How does a small protein hold on to a surface that is part exposed backbone, part grease and part charge? This site on a universal stress protein from Cyanophyceae posed that problem: a strand edge offered hydrogen bonds, hydrophobic side chains lay between it and a helix, and charged residues lined the rim.

The target sequence was: MFDKIIAAVDTSKVNKHVFSKALELAKLTGAQLKILHVLSPEENGCPDVTGYLRTYYSSETFDRAEEHGQQLWERFTQKCLQMVQSYEDEAEVAGVNTECCQVSGSPGLTICEVARSWGADLIVIGRRGHLSKLEELVLGSVSKYVLHHASCAVLVVPRFG

The starting design, a 63-residue minibinder, was: DPVIDYEFDLEFPVYKDDIDLEKIRRQLRKAAANALQIVRFLKRQHPGERVLVKVTIQPKIKN

Here is the predicted structure of the unmutated complex.
Amino acid sequence: MFDKIIAAVDTSKVNKHVFSKALELAKLTGAQLKILHVLSPEENGCPDVTGYLRTYYSSETFDRAEEHGQQLWERFTQKCLQMVQSYEDEAEVAGVNTECCQVSGSPGLTICEVARSWGADLIVIGRRGHLSKLEELVLGSVSKYVLHHASCAVLVVPRFG
Amino acid sequence: DPVIDYEFDLEFPVYKDDIDLEKIRRQLRKAAANALQIVRFLKRQHPGERVLVKVTIQPKIKN
Repeated sequence: MFDKIIAAVDTSKVNKHVFSKALELAKLTGAQLKILHVLSPEENGCPDVTGYLRTYYSSETFDRAEEHGQQLWERFTQKCLQMVQSYEDEAEVAGVNTECCQVSGSPGLTICEVARSWGADLIVIGRRGHLSKLEELVLGSVSKYVLHHASCAVLVVPRFG
Repeated sequence: DPVIDYEFDLEFPVYKDDIDLEKIRRQLRKAAANALQIVRFLKRQHPGERVLVKVTIQPKIKN
């Protein structure tokens, strides 16, 4: 049924369900699993370095502010990498041939490009991220983009309770 | 009554200079079989609950 499945995870509440469904499908089909996280500064939990820089606008502290912003960004990216690695570990324990991948860029575009270059035949993605109740009625921009531009099948996982 | 609603989209290419109805029919049958397997899988993941799967299978015209 499927040979290469991408689980496109983010920092949203639905990411555990995205991973879970992708893992169970990979177990059922014997597919390879790629766990993909696209680093985006607009992602939930990403540090707001712009507001940080406004606080440190003295001439002496500007270099230190830039240094601290880099440290915040590095901690964020490391935290996200640990998340993806923990999913990879769980999948390996379940006996699924798994790799993880973290790429900076526009989420929808990057997901579609990684799927194409890796030869994915299924993308598993969440309906939307950390949006309010009003936005639950509309597909998120990432899922809408992937649905329109993917070269393979797409499974959109809803929010649960 | 909450409904768990999934979306499953599957597109396959149909090239403008190679339109073949029997090939399209075979691709539709394969896509429908895959969709049925996904629906069965998703329903087993939520026993006793109402599961809606919006399935889209469409040929996409390519150059």

Both the structures and the effects on binding were computed with a model, not measured. At the start, the binder's first strand paired with the backbone of target Val154 and Val156, while its first helix lay against target Met1, Phe2, Lys21, Glu24 and Leu25. Each candidate was built from the best design so far, called the reference, and compared with it. Substitutions were carried forward only when a candidate ranked higher.

The first candidate, D9T+I38L, ranked lower than the starting design. Binder Asp9 had rested against target Leu147 and shared a backbone hydrogen bond with Val154, while Ile38, on the binder's helix, had touched target Met1, Phe2 and Leu25. The candidate could not be placed reliably on the target, and neither substitution could be blamed alone.

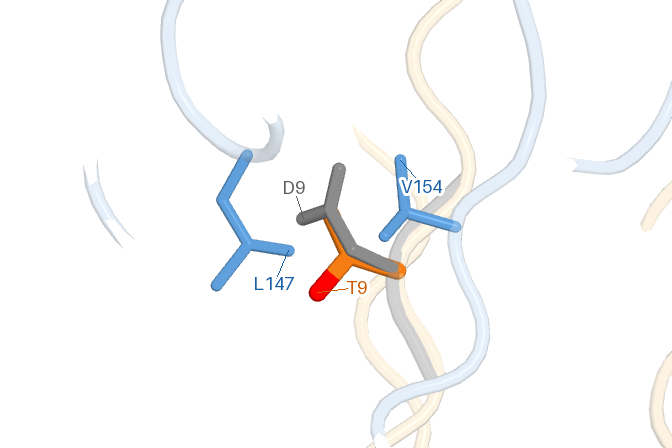
D9T is shown beside target Leu147 and Val154, with the old side chain in gray, the new one in orange and target residues in blue. Dashes in these pictures mark polar contacts in a single prediction; some don't hold up in repeat predictions, and the text doesn't count them.

E7D, in the binder's strand, was predicted to weaken binding greatly. Glu7 had formed a salt bridge with target Arg127, packed against Leu139 and Val156, and paired with the Val156 backbone. No dependable binding arrangement emerged with aspartate. It keeps the charge but is one methylene shorter, which suggested that reach mattered here.

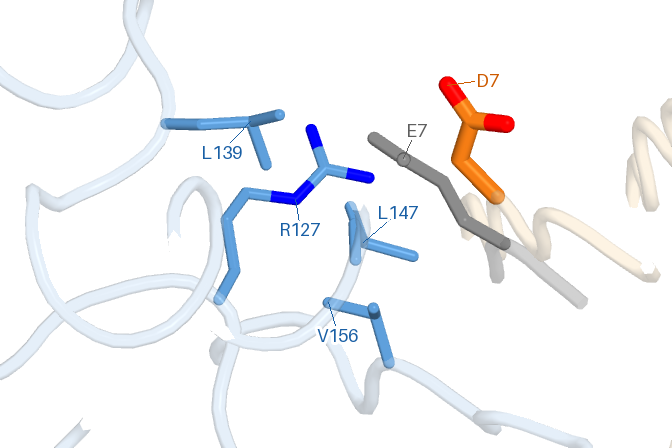
E7D is overlaid on the reference pose, near target Arg127, Leu139, Leu147 and Val156.

On the binder's helix, F41Y ranked far lower. Phe41 had lain against target Lys21, Glu24 and Leu25, where even the charged residues offer hydrocarbon stems. Tyrosine adds only a hydroxyl, which may have been hard to fit or to strip of water, although the modelled complex was too uncertain to show this.

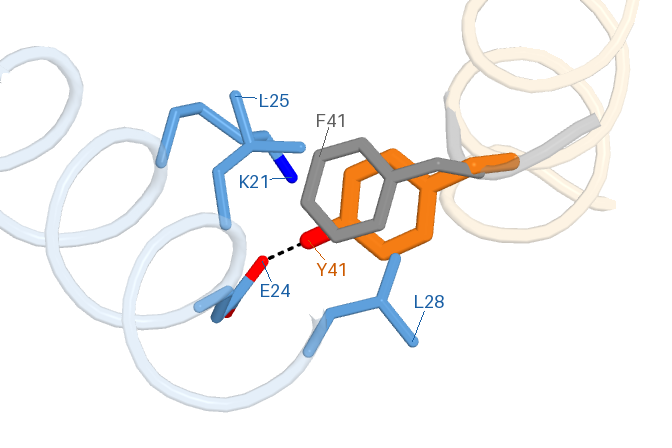
F41Y is shown with target Lys21, Glu24, Leu25 and Leu28.

D9S was expected to enhance affinity, and it became the reference. Ser9 kept the strand's backbone hydrogen bond to target Val154 and gave up the aspartate's contact with Leu147. Removing a charged group from beside a hydrophobic side chain was plausibly worth more than the lost packing.

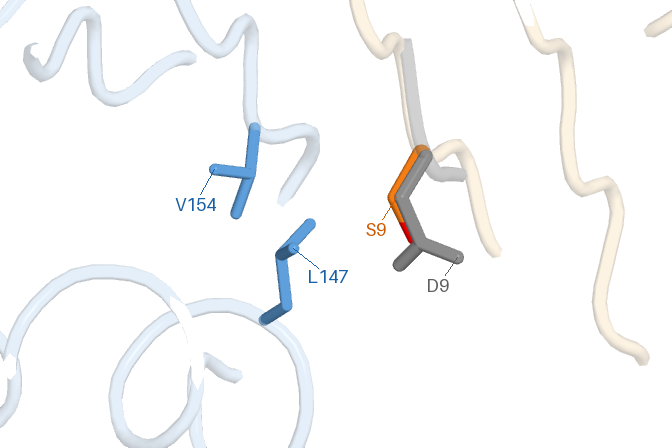
D9S appears beside target Leu147 and Val154.

With Ser9 in place, D5E left predicted binding about the same and was not kept. Asp5, early in the binder's strand, had held target Arg127 through a salt bridge and a backbone hydrogen bond. Glu5 only grazed target Arg127, Leu137 and Pro158, so those polar links apparently contributed little.

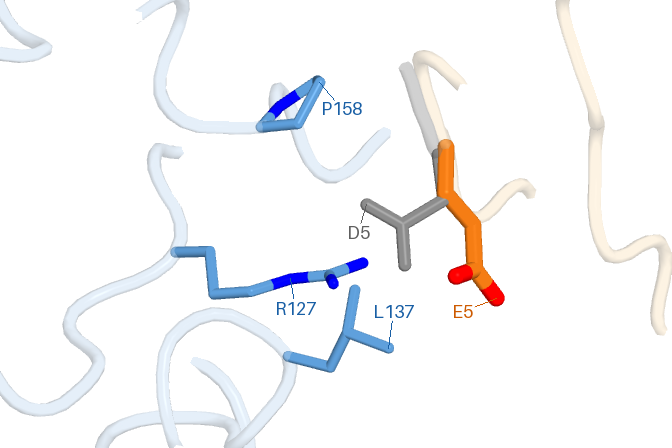
D5E is drawn with target Arg127, Leu137 and Pro158.

H46F, in the loop after the binder's helix, was expected to reduce affinity sharply. His46 had leaned on target Phe160, and with phenylalanine the binder had no trustworthy placement. Pairing two benzene rings can look attractive, but aromatic character alone did not seem to replace the smaller, polar histidine.

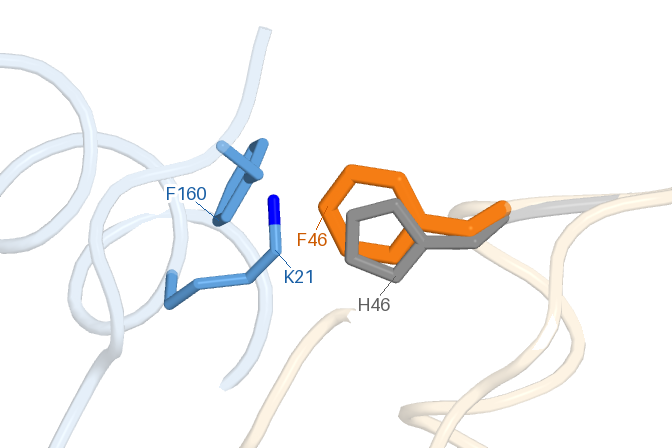
H46F is superimposed on the reference pose beside target Lys21 and Phe160.

A large drop in predicted affinity followed F41L. Leucine is hydrophobic, but it lacks the broad, flat face that binder Phe41 had presented to target Lys21, Glu24 and Leu25. The new contacts could not be established; taken with the tyrosine result, the outcome pointed to a need for shape as well as greasiness.

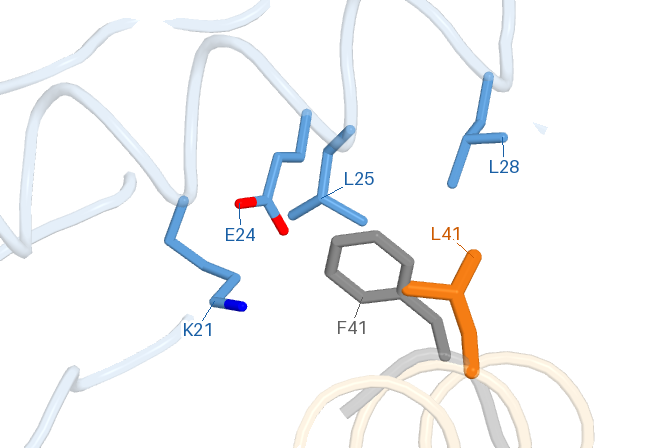
F41L is shown among target Lys21, Glu24, Leu25 and Leu28.

H46W ranked far below the reference. Tryptophan retains a ring NH, but it is much bulkier than the histidine that had met target Phe160. The binder's loop may not have accommodated it, though the model settled on no clear complex in which to check.

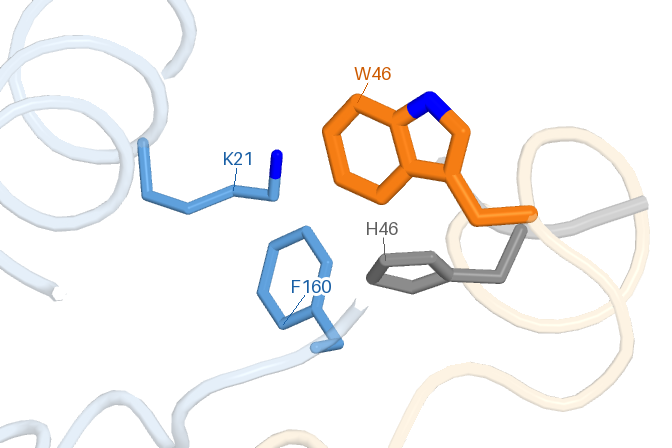
H46W is laid onto the reference pose with target Lys21 and Phe160.

In the binder's strand, Y6M was predicted to weaken binding severely. Tyr6 had spanned target Lys21, Leu155, Val157 and Pro158 in the reference, whereas the methionine candidate's position was unresolved. A narrow, flexible chain was probably a poor substitute for a rigid ring across this patch.

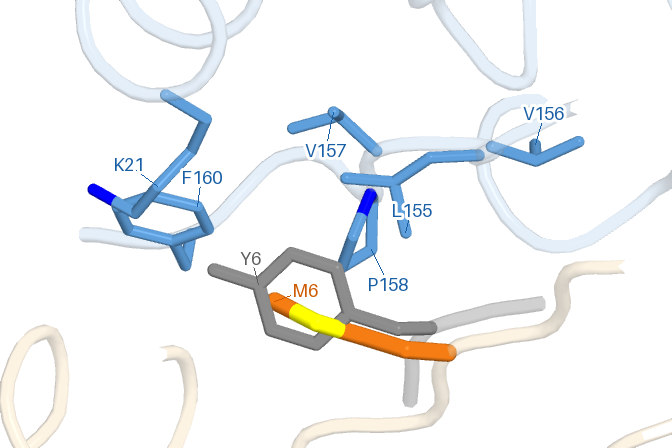
Y6M is overlaid on the reference pose near target Lys21, Leu155, Val157 and Pro158.

H46L also ranked far lower. Leu46 made no persistent contact with the target, so the loop's hold on target Phe160 was gone. The losses reached the binder's strand too: Ile4 left target Phe160, and Asp5 lost both links to target Arg127. His46 may therefore have helped to seat this whole end of the binder.

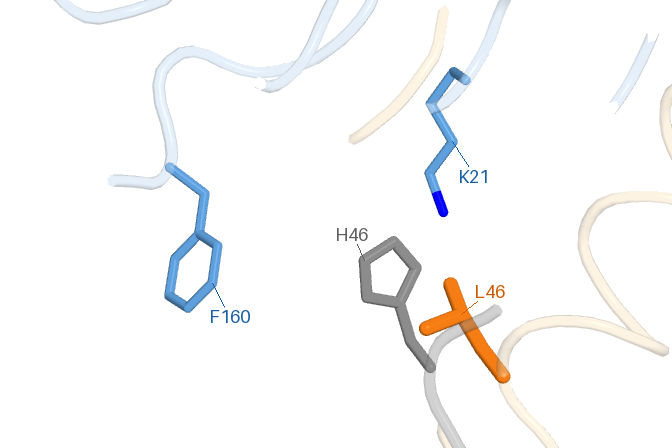
H46L appears with target Lys21 and Phe160.

The pair Q37I+H46P was expected to reduce affinity. On the binder's helix, Ile37 touched target Met1 as glutamine had, but Pro46 did not maintain the contact with target Phe160. Binder Asn34 gained target Phe2, while Asp5 let go of target Arg127 and Ile38 of target Met1. The result fitted the other His46 replacements, although the two substitutions were not separated.

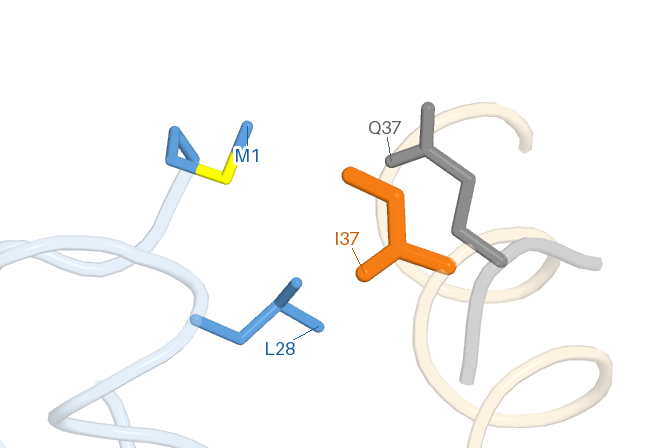
Q37I is shown next to target Met1 and Leu28.

L10Q ranked higher and joined Ser9 in the reference. Gln10, in the binder's strand, rested on target Ala153 just as leucine had. Elsewhere, binder Asn34 picked up target Phe2 and Ile38 lost target Met1. A polar amide might suit a partly exposed position, but the contacts did not clearly explain the gain.

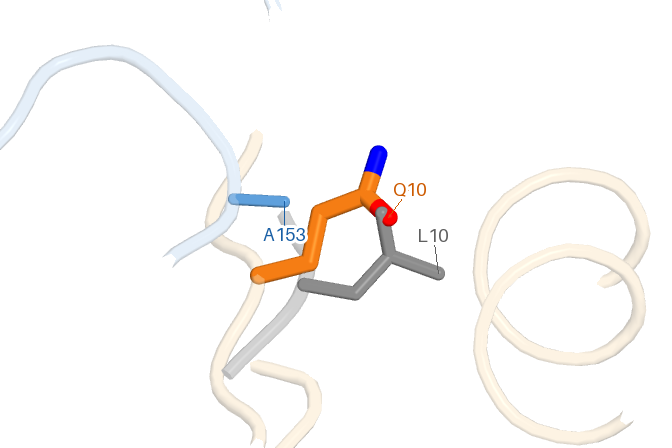
L10Q is drawn beside target Ala153.

Applied to this new reference, D5E again made no appreciable difference to the ranking and was set aside. Glu5 kept the backbone hydrogen bond to target Arg127 but lost the salt bridge, a second sign that this charge pair was dispensable.

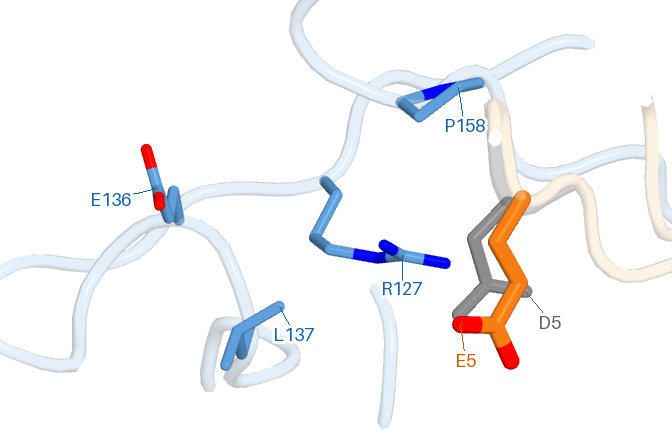
D5E is shown with target Arg127, Glu136, Leu137 and Pro158.

Q45K, at the end of the binder's helix, was predicted to weaken binding substantially. Gln45 had packed against target Lys21 and hydrogen-bonded to it; Lys45 instead formed a salt bridge with target Glu24. Binder Glu7 regained a salt bridge to target Arg127, but three binder residues lost target contacts: Asp5 with Arg127, Phe8 with Leu155, and His46 with Phe160. A positive charge beside target Lys21 may have shifted the interface at a cost that the new salt bridges could not repay.

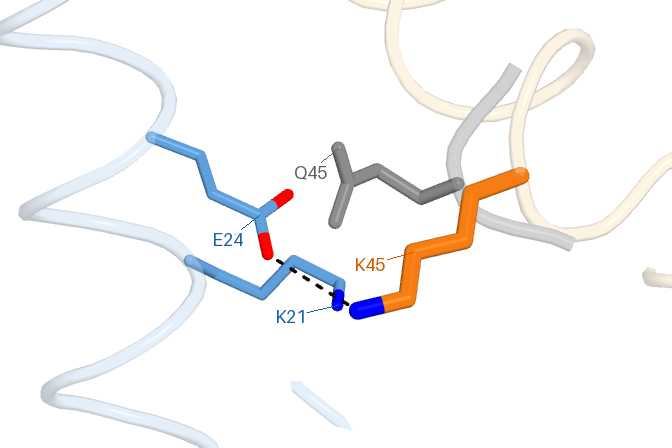
Q45K appears alongside target Lys21 and Glu24.

Predicted affinity fell steeply with F41K. In this reference, binder Phe41 had covered target Lys21, Glu24, Leu25 and Leu28. Lysine could in principle pair with that glutamate, but no reliable complex emerged, consistent with the patch preferring a flat, nonpolar ring.

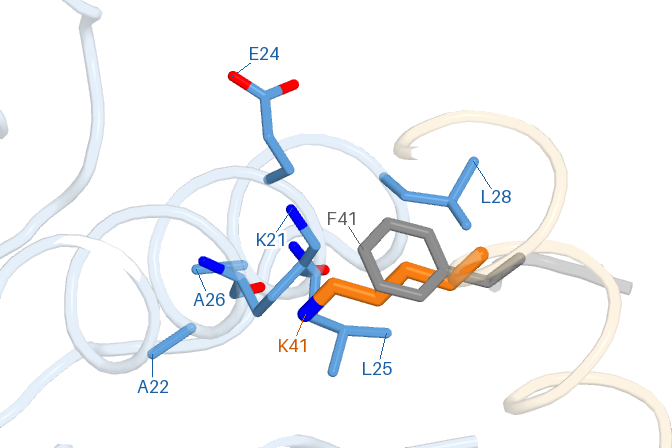
F41K is superimposed on the reference pose near target Lys21, Glu24, Leu25 and Leu28.

E11Q+Q37F was predicted to strengthen binding, and both substitutions were carried forward. In the binder's strand, Glu11 had only brushed target Leu147, His148 and Ala150, whereas Gln11 hydrogen-bonded to the backbone of His148 and Ala150. An amide can donate to backbone carbonyls, as a carboxylate cannot. On the helix, Phe37 traded glutamine's hydrogen bond to the target Met1 backbone for packing against Met1, Phe2, Leu28 and Thr29. Either change, or both, could have supplied the gain.

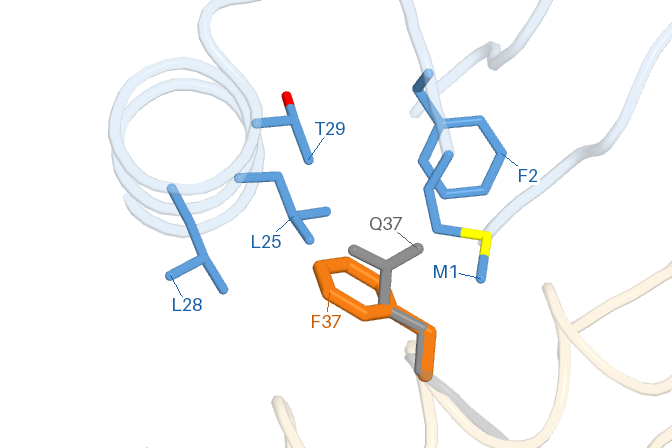
Q37F is shown with target Met1, Phe2, Leu25, Leu28 and Thr29.

Y6L ranked lower than this reference. Of the tyrosine's target partners, Leu155, Val157 and Pro158, leucine retained only Pro158. Target Lys21 also changed partners, leaving binder Gln45 for Leu42 and His46. As with methionine, a smaller nonaromatic side chain seemed unable to cover the same surface.

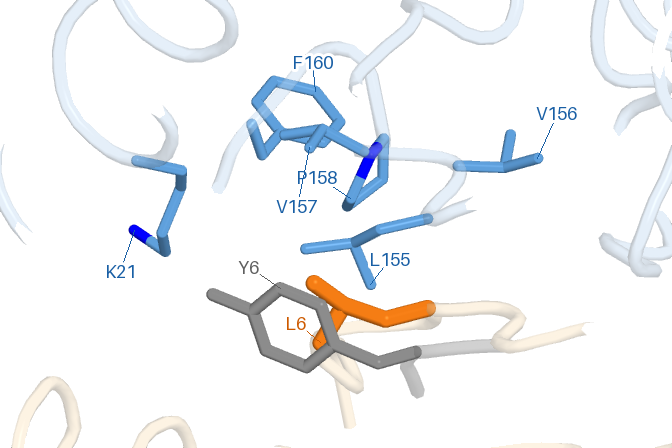
Y6L is drawn near target Lys21, Leu155, Val157 and Pro158.

Together, F8W+A33F were expected to reduce affinity. Trp8, in the binder's strand, kept target Phe2, Ala153 and Leu155 and added Leu122. On the helix, Phe33 found no lasting partner where alanine had skimmed target Met1. Binder Gln11 exchanged its hydrogen bonds for one to the target Leu147 backbone, Phe37 lost target Phe2, and Phe41 gained target Leu28. Added bulk may have disturbed neighboring contacts, though which substitution was responsible remained open.

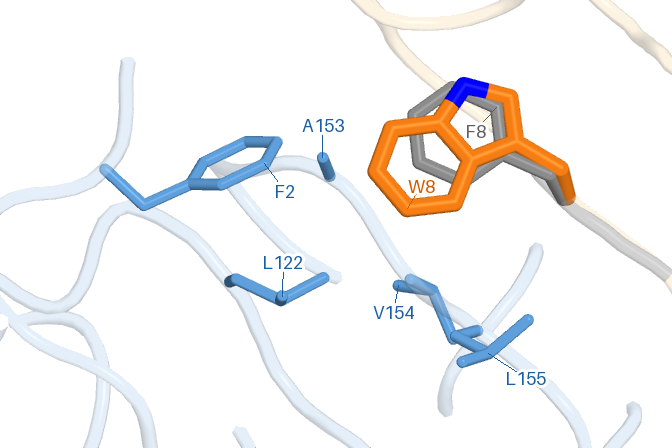
F8W appears among target Phe2, Leu122, Ala153, Val154 and Leu155.

F8I+Q11F, both in the binder's strand, was predicted to weaken binding. Ile8 barely reached target Val154 and Leu155, where phenylalanine had packed against Phe2, Ala153 and Leu155. Phe11 could not make glutamine's hydrogen bonds and only lightly met the target around His148. Nearby contacts shifted as well, with binder Phe37 leaving target Phe2 and Leu28 for Leu25. Both substitutions gave something up, so their shares of the loss were unclear.

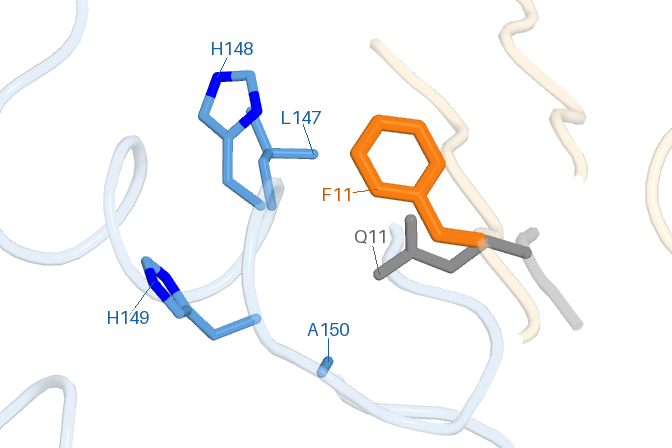
Q11F is shown beside target Leu147, His148, His149 and Ala150.

The best design overall carried D9S+L10Q+E11Q+Q37F. It ranked far higher than the start, and its interface was predicted with confidence.

Its sequence was: DPVIDYEFSQQFPVYKDDIDLEKIRRQLRKAAANALFIVRFLKRQHPGERVLVKVTIQPKIKN

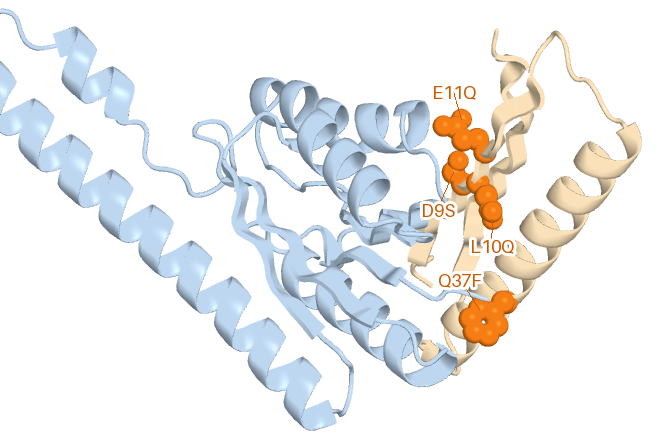
The whole final complex is shown with the target in pale blue, the binder in pale orange and the side chains that differ from the start as orange spheres.

The predictions favored a binder whose strand paired with target Val156 and Val154 through positions 7 and 9, flanked by well-fitted rings. Binder Tyr6 covered target Leu155, Val157 and Pro158; Phe8 met target Phe2, Ala153 and Leu155; Phe41 lay on the target helix around Leu25; and His46 rested on target Phe160. Position 7 favored the length of glutamate, while either acid served at position 5.

Neutral polar side chains suited the rest of the strand: serine at 9, glutamine at 10, and a glutamine at 11 that bonded to target backbone. That last residue was favored in combination with Phe37, which covered the patch around target Met1 and Phe2. Glutamine was also preferred at binder position 45, beside target Lys21.

The changes to avoid, by these predictions, were shortening binder Glu7, putting lysine at 45, exchanging Tyr6 for a nonaromatic chain, and replacing Phe41 or His46, even with other rings. Resizing Phe8 also looked unfavorable, though it was tested only in pairs. Extra bulk or another salt bridge was no guarantee of a better predicted fit.